The starting design is a 64-residue minibinder that lays its first helix across a helix and a neighbouring strand of its target, ubiquitin-fold modifier-conjugating enzyme 1. Every structure and binding effect described here is computed, not measured.

Target: MADEATRRVVSEIPVLKTNAGPRDRELWVQRLKEEYQSLIRYVENNKNADNDWFRLESNKEGTRWFGKCWYIHDLLKYEFDIEFDIPITYPTTAPEIAVPELDGKTAKMYRGGKICLTDHFKPLWARNVPKFGLAHLMALGLGPWLAVEIPDLIQKGVIQHKEKCNQ

Starting design: RKTTMDKPTRLMILKMLKNLLDMGVTYEDFKEMGLTDKNIEDVKAFIENGGKVDDGDWIFDFKQ

The predicted pose of the binder on its target:
Amino acid sequence: MADEATRRVVSEIPVLKTNAGPRDRELWVQRLKEEYQSLIRYVENNKNADNDWFRLESNKEGTRWFGKCWYIHDLLKYEFDIEFDIPITYPTTAPEIAVPELDGKTAKMYRGGKICLTDHFKPLWARNVPKFGLAHLMALGLGPWLAVEIPDLIQKGVIQHKEKCNQ
Amino acid sequence: RKTTMDKPTRLMILKMLKNLLDMGVTYEDFKEMGLTDKNIEDVKAFIENGGKVDDGDWIFDFKQ
């Protein structure tokens, strides 16, 4: 049974329709239109909920993505650079998000800073192709990963905050 | 306003929309995506001003 948080995300982020990857020319452009629409809606919802926690941008082709994410713990704001490439088999294969600053600092990470999501993520992604996109990757992948890992890293003294929350 | 976008968020959105235009998406496509005439004017201004974002409210609303 899908948990309540997963059901909420699915209901709040527009699903995508176009089953196309970066080599599919015009269909990739259509897919990118859908990706940007869903990302904008998710960011808008996050701002309305006072939880503006990431920013993304891409190269001109929409194939290299990069940005920042923020996590607030005990009124302190932690900031991390994030990056990922769109795999050639996207959307069948979800991108692997890297947080290079954290490379080697948690067991929930592969070499190169690529986050290690739960064993349940890939099946969830696979059964929702092509409906899940980059906004879903953020909401169901990176977001929950940060919520589990960042408090532990703070407690261990491994990472430092960027600024206080009220700036 | 709950849907008002701050400047960093507008910059992100405007960069995305410019990428779509560079790929051949049209302003008419933007209308179908839910952008208002004001949003489209903001995209045009962004391009004409070399990628600078003016202060102001900006709402992007999806249609069906």

Along that first helix, binder M12, I13, M16, L20 and M23 cover a largely nonpolar stretch that includes target V29, L32, Y36, I40, V43 and L56. The binder's second helix meets target K33 and Q37, and its two strands reach target I40, R41 and E44. Each variant is compared with the working design, the best one so far.

Binder M23 rests against target V29, L32 and E61. Does M23E improve predicted binding? No, it makes it far worse. No reliable pose emerges, but a plausible cause is that the new carboxylate sits badly beside nonpolar side chains and is repelled by target E61.

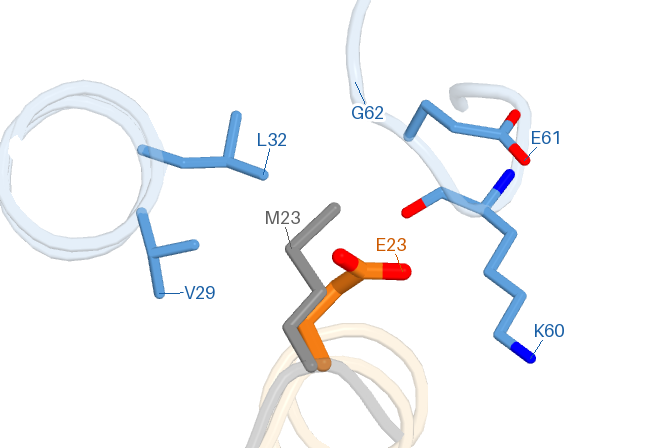
M23E with target V29, L32 and E61, showing the old side chain in gray, the new one in orange and target residues in blue. Each close-up shows one of several predicted models, with close polar atoms joined by dashes; the description keeps to bonds found in a majority of the models.

Binder D29, in the second helix, only grazes target K33. Would ordering D29A give me a better binder? No, the prediction is an equivalent one. Alanine makes no lasting contact, and the aspartate seems to contribute little in this design.

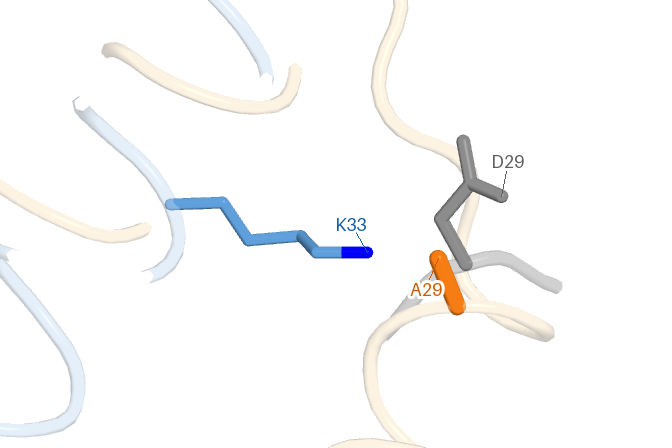
D29A beside target K33.

Binder M16, midway along the first helix, touches target Y36. Is the binder worse after M16W? No, it is predicted to bind far better, and this becomes the working design. Tryptophan reaches target Y36, L39, I40 and L56 and hydrogen-bonds to the L56 backbone, while binder D29 gains a salt bridge to target K33. The large ring probably fills space between the target's helix and strand that methionine leaves open.

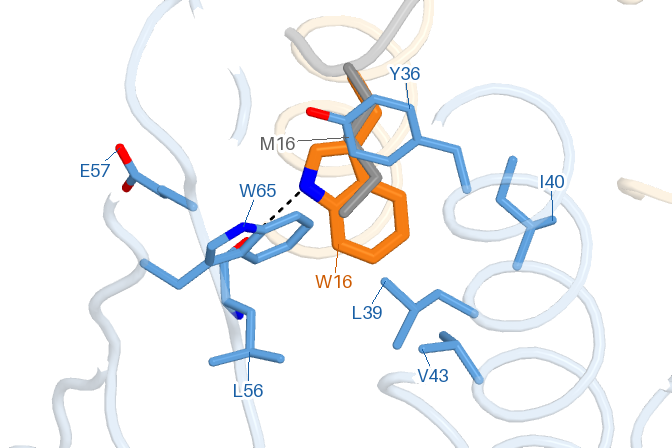
M16W among target Y36, L39, I40 and L56.

Binder T3 touches target K47, binder I13 and L20 lie along target L32, K33, Y36 and I40, and binder N19 hydrogen-bonds to target S58 and N59. Does T3I+I13Q+N19E+L20M improve binding? No, computed binding is far worse. The complex has no dependable pose. Added polarity against target I40 and lost hydrogen bonds are both candidates, but no single mutation can be blamed.

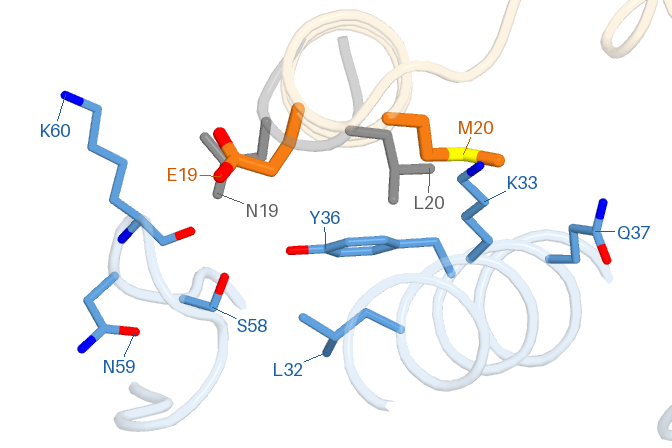
N19E and L20M with target L32, Y36, S58 and N59.

Binder M12, in the first helix, nestles against target V43, R55 and L56. Would M12F give me a better binder? No, a far worse one is predicted. Phenylalanine lies against target R55 and E57 and loses V43 and L56, suggesting that a rigid ring cannot follow flexible methionine into this recess.

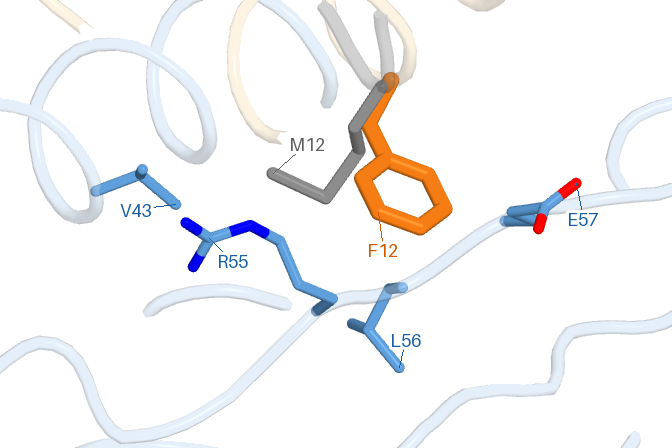
M12F with target V43, R55, L56 and E57.

Binder F62, on the second strand, contacts target Q37 and I40. Is binding worse after F62L? No, it is modelled as about the same. Leucine meets target I40 and R41, and its backbone hydrogen-bonds to R41 and E44, so the aromatic ring appears dispensable.

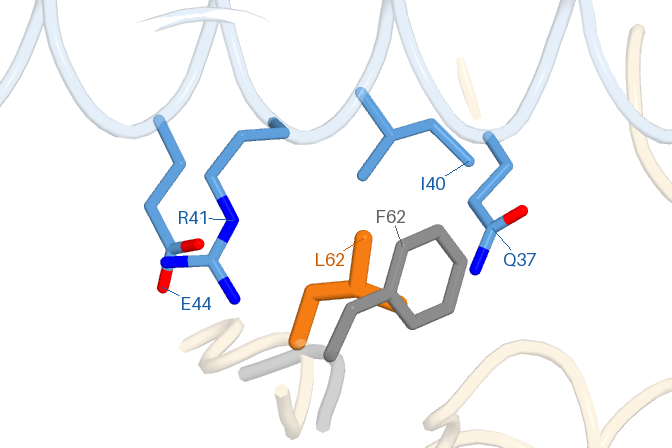
F62L near target Q37, I40, R41 and E44.

Binder T3 touches target K47, binder D6 pairs with target K47 and R55, binder W16 bonds to target L56, and binder K63 brushes target R41. Does T3V+D6S+W16F+K63N improve binding? No, predicted binding is far worse. The pose shifts, valine makes no steady contact, and serine lacks the salt bridges. Phenylalanine keeps the nonpolar contacts but not the hydrogen bond. Any of these changes could contribute.

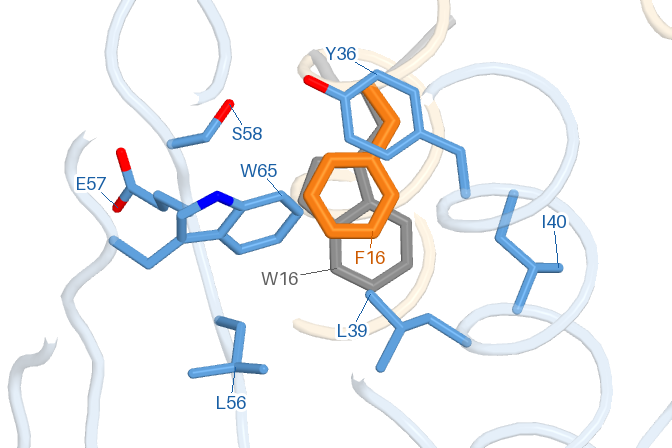
W16F among target Y36, L39, I40, L56 and W65.

Binder M33, in the second helix, leans on target K33 and Q37. Would ordering M33L get me a better binder? No, it is expected to be far worse. Leucine keeps target K33 and the backbone hydrogen bond to Q37, but no longer packs against Q37. Its shorter, branched shape may fit poorly, though this small change hardly explains so large a drop.

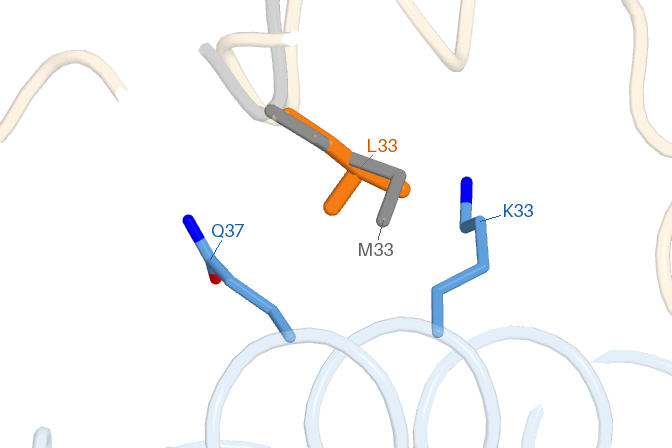
M33L beside target K33 and Q37.

Binder R1 and T36 have no stable target partners, binder K15 grazes target E57, and binder F62 contacts target Q37 and I40. Is the binder worse after R1S+K15R+T36S+F62L? No, it is predicted to bind better, and all four mutations enter the working design. Arginine forms a salt bridge with target E57, and leucine settles against target I40 and R41. Either may help, but this variant cannot apportion the credit.

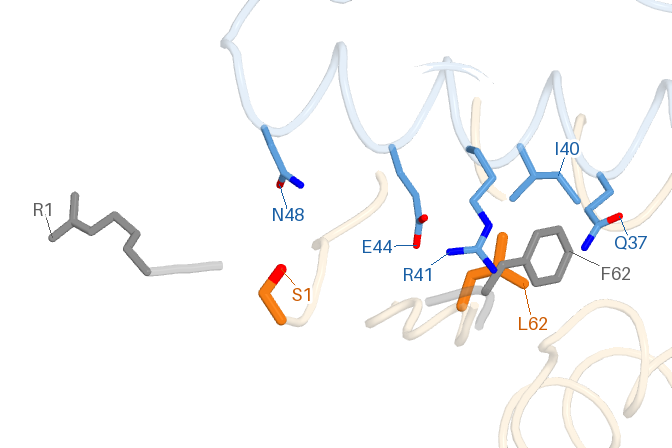
F62L and R1S with target I40, R41, E44 and N48.

Binder L21, in the first helix, makes no lasting contact with the target. Does L21V improve binding? No, the computed effect is roughly neutral. Valine also stays out of the interface, which probably explains the tolerance.

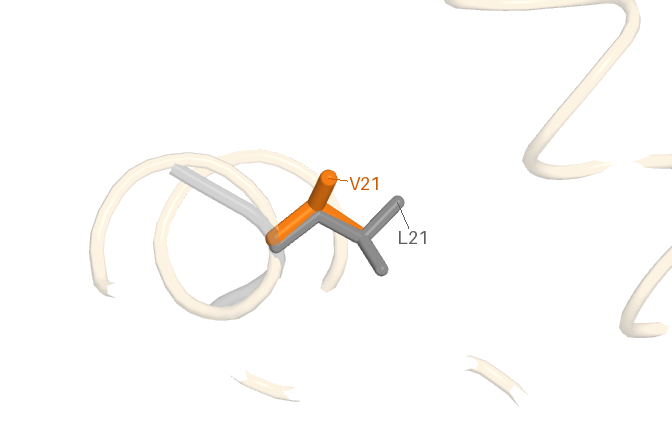
L21V, with no target residue near enough to draw.

Binder W16 sits among target Y36, L39, I40 and L56. Would W16F alone give me a better binder? No, the prediction is a worse one. Phenylalanine keeps those neighbours and adds target W65, but lacks the ring NH that bonds to the L56 backbone. That bond probably matters, although binder M12 also loses target L56, and binder D29 loses target K33.

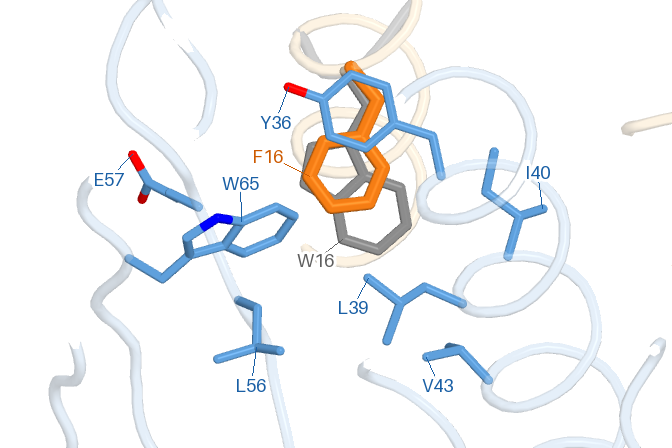
W16F with target Y36, L39, I40, L56 and W65.

Binder K2 skims target N48, while binder F60, L62 and K63 together contact target I40 and R41. Is binding worse after K2S+F60K+L62D+K63D? No, it is predicted to stay about the same. None of the new residues holds on to the target, which suggests these contacts are dispensable or their loss is somehow offset.

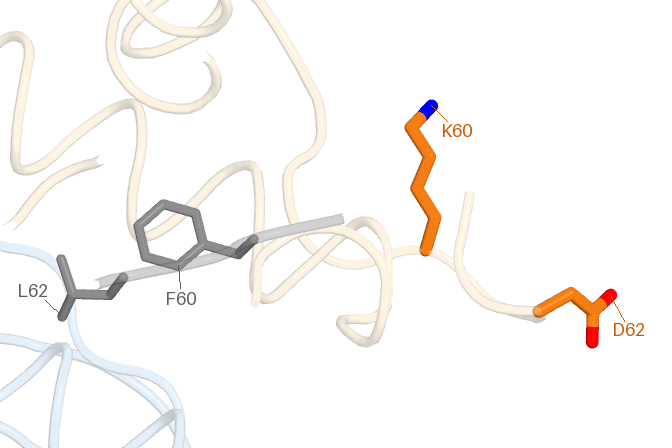
L62D and F60K, with the old binder overlaid on the new pose and no target residue near enough to draw.

Binder M23 still lies against target V29, L32 and E61. Does M23K improve binding? No, it is modelled as roughly neutral. Lysine keeps those contacts, though binder N19 loses its bond to target N59. Its long carbon chain may stand in for methionine, and its charge should suit target E61 better than glutamate's does.

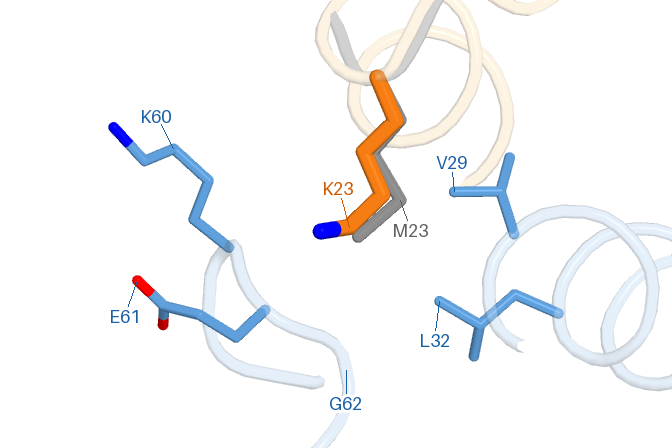
M23K with target V29, L32 and E61.

Binder D6, in a loop, forms salt bridges with target K47 and R55 but lies near target D52. Would ordering D6S give me a better binder? No, an equivalent one is expected. Serine only brushes D52, so relief from repulsion may balance the lost bridges.

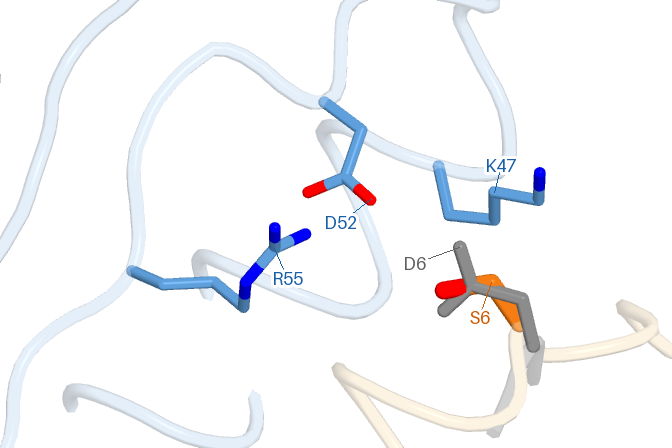
D6S near target K47, D52 and R55.

Binder T3, on the first strand, touches target E44 and K47 and hydrogen-bonds to N48. Is the binder worse after T3N? No, computed binding is about the same. Asparagine hydrogen-bonds to target E44 and rests against E44 and N48, apparently an even trade.

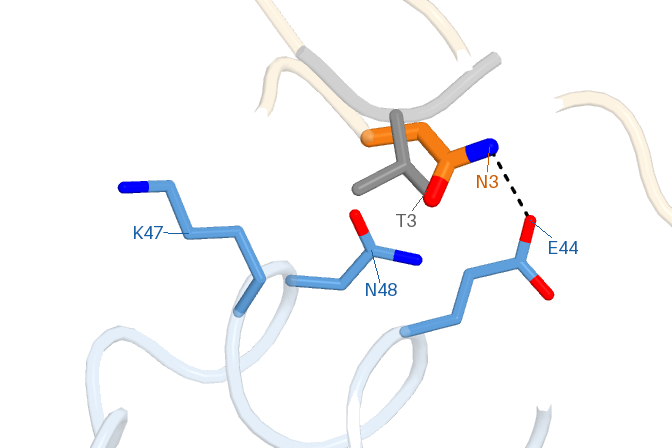
T3N beside target E44, K47 and N48.

Binder R15, in the first helix, has a salt bridge to target E57. Does R15K improve binding? No, the predicted effect is roughly neutral. Lysine scarcely reaches E57, so this bridge alone is unlikely to explain the earlier gain from four mutations.

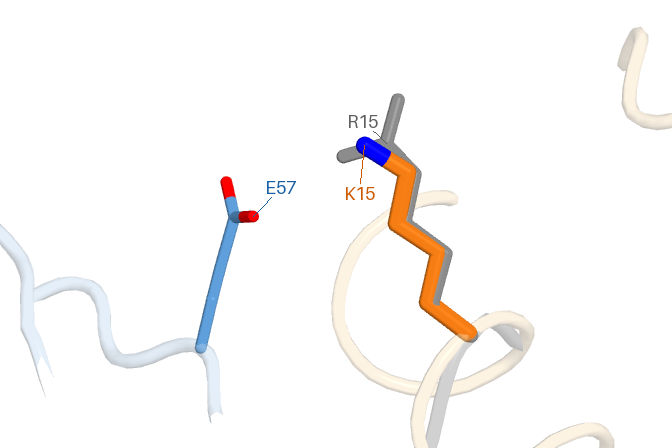
R15K beside target E57.

Binder T9, early in the first helix, hydrogen-bonds to target K47 and R55. Would T9D give me a better binder? No, it is predicted to be equivalent. Aspartate gains a salt bridge with target R55 but sits near target D52, and attraction and repulsion may cancel.

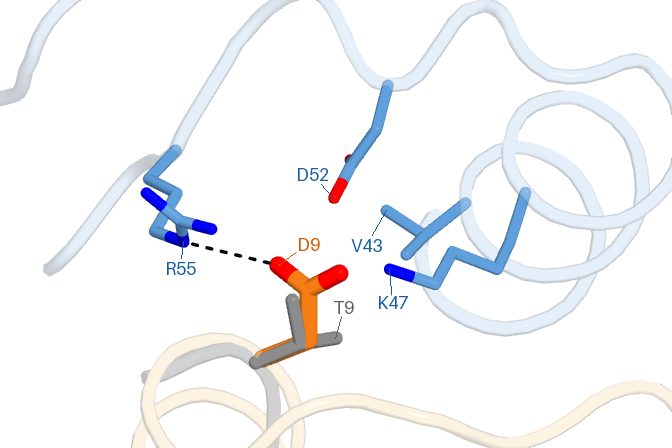
T9D with target K47, D52 and R55.

Binder F60, on the second strand, presses against target I40. Is the binder worse after F60L? No, it is predicted to bind far better, and this becomes the working design. Leucine only grazes I40, so the contacts do not explain the gain.

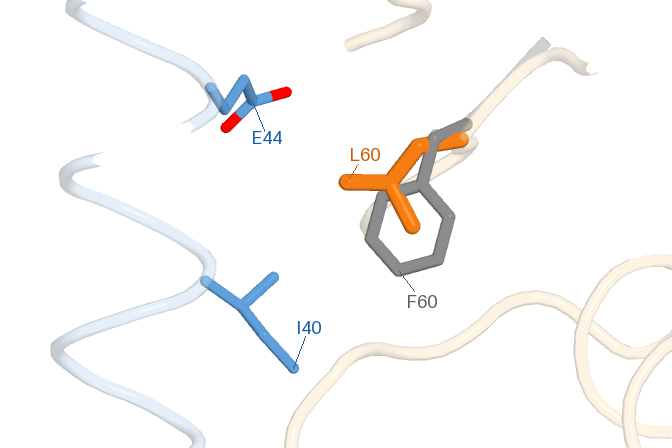
F60L near target I40 and E44.

The best design overall carries R1S+K15R+M16W+T36S+F60L+F62L and is predicted to bind far better than the start, with a confidently modelled interface.

Final design: SKTTMDKPTRLMILRWLKNLLDMGVTYEDFKEMGLSDKNIEDVKAFIENGGKVDDGDWILDLKQ

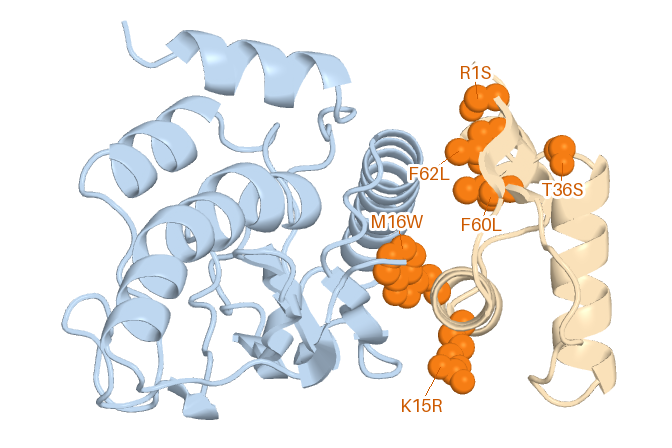
The final complex, with the target pale blue, the binder pale orange and side chains that differ from the start as orange spheres.

Against this target, the predictions favor a nonpolar helix face centred on tryptophan at binder position 16, which spans target Y36, L39, I40 and L56 and bonds to the L56 backbone. They favor flexible methionine at binder positions 12 and 33, and leucine over phenylalanine at 60. Binder I13 and L20 complete the nonpolar face, though neither is tested alone. The edges look more forgiving: the single mutations at binder positions 3, 6, 9, 15 and 62 barely move predicted binding, and position 23 accepts methionine or lysine. The binder residues to avoid are phenylalanine at 12, methionine or phenylalanine at 16, leucine at 33, and glutamate at 23, beside target E61.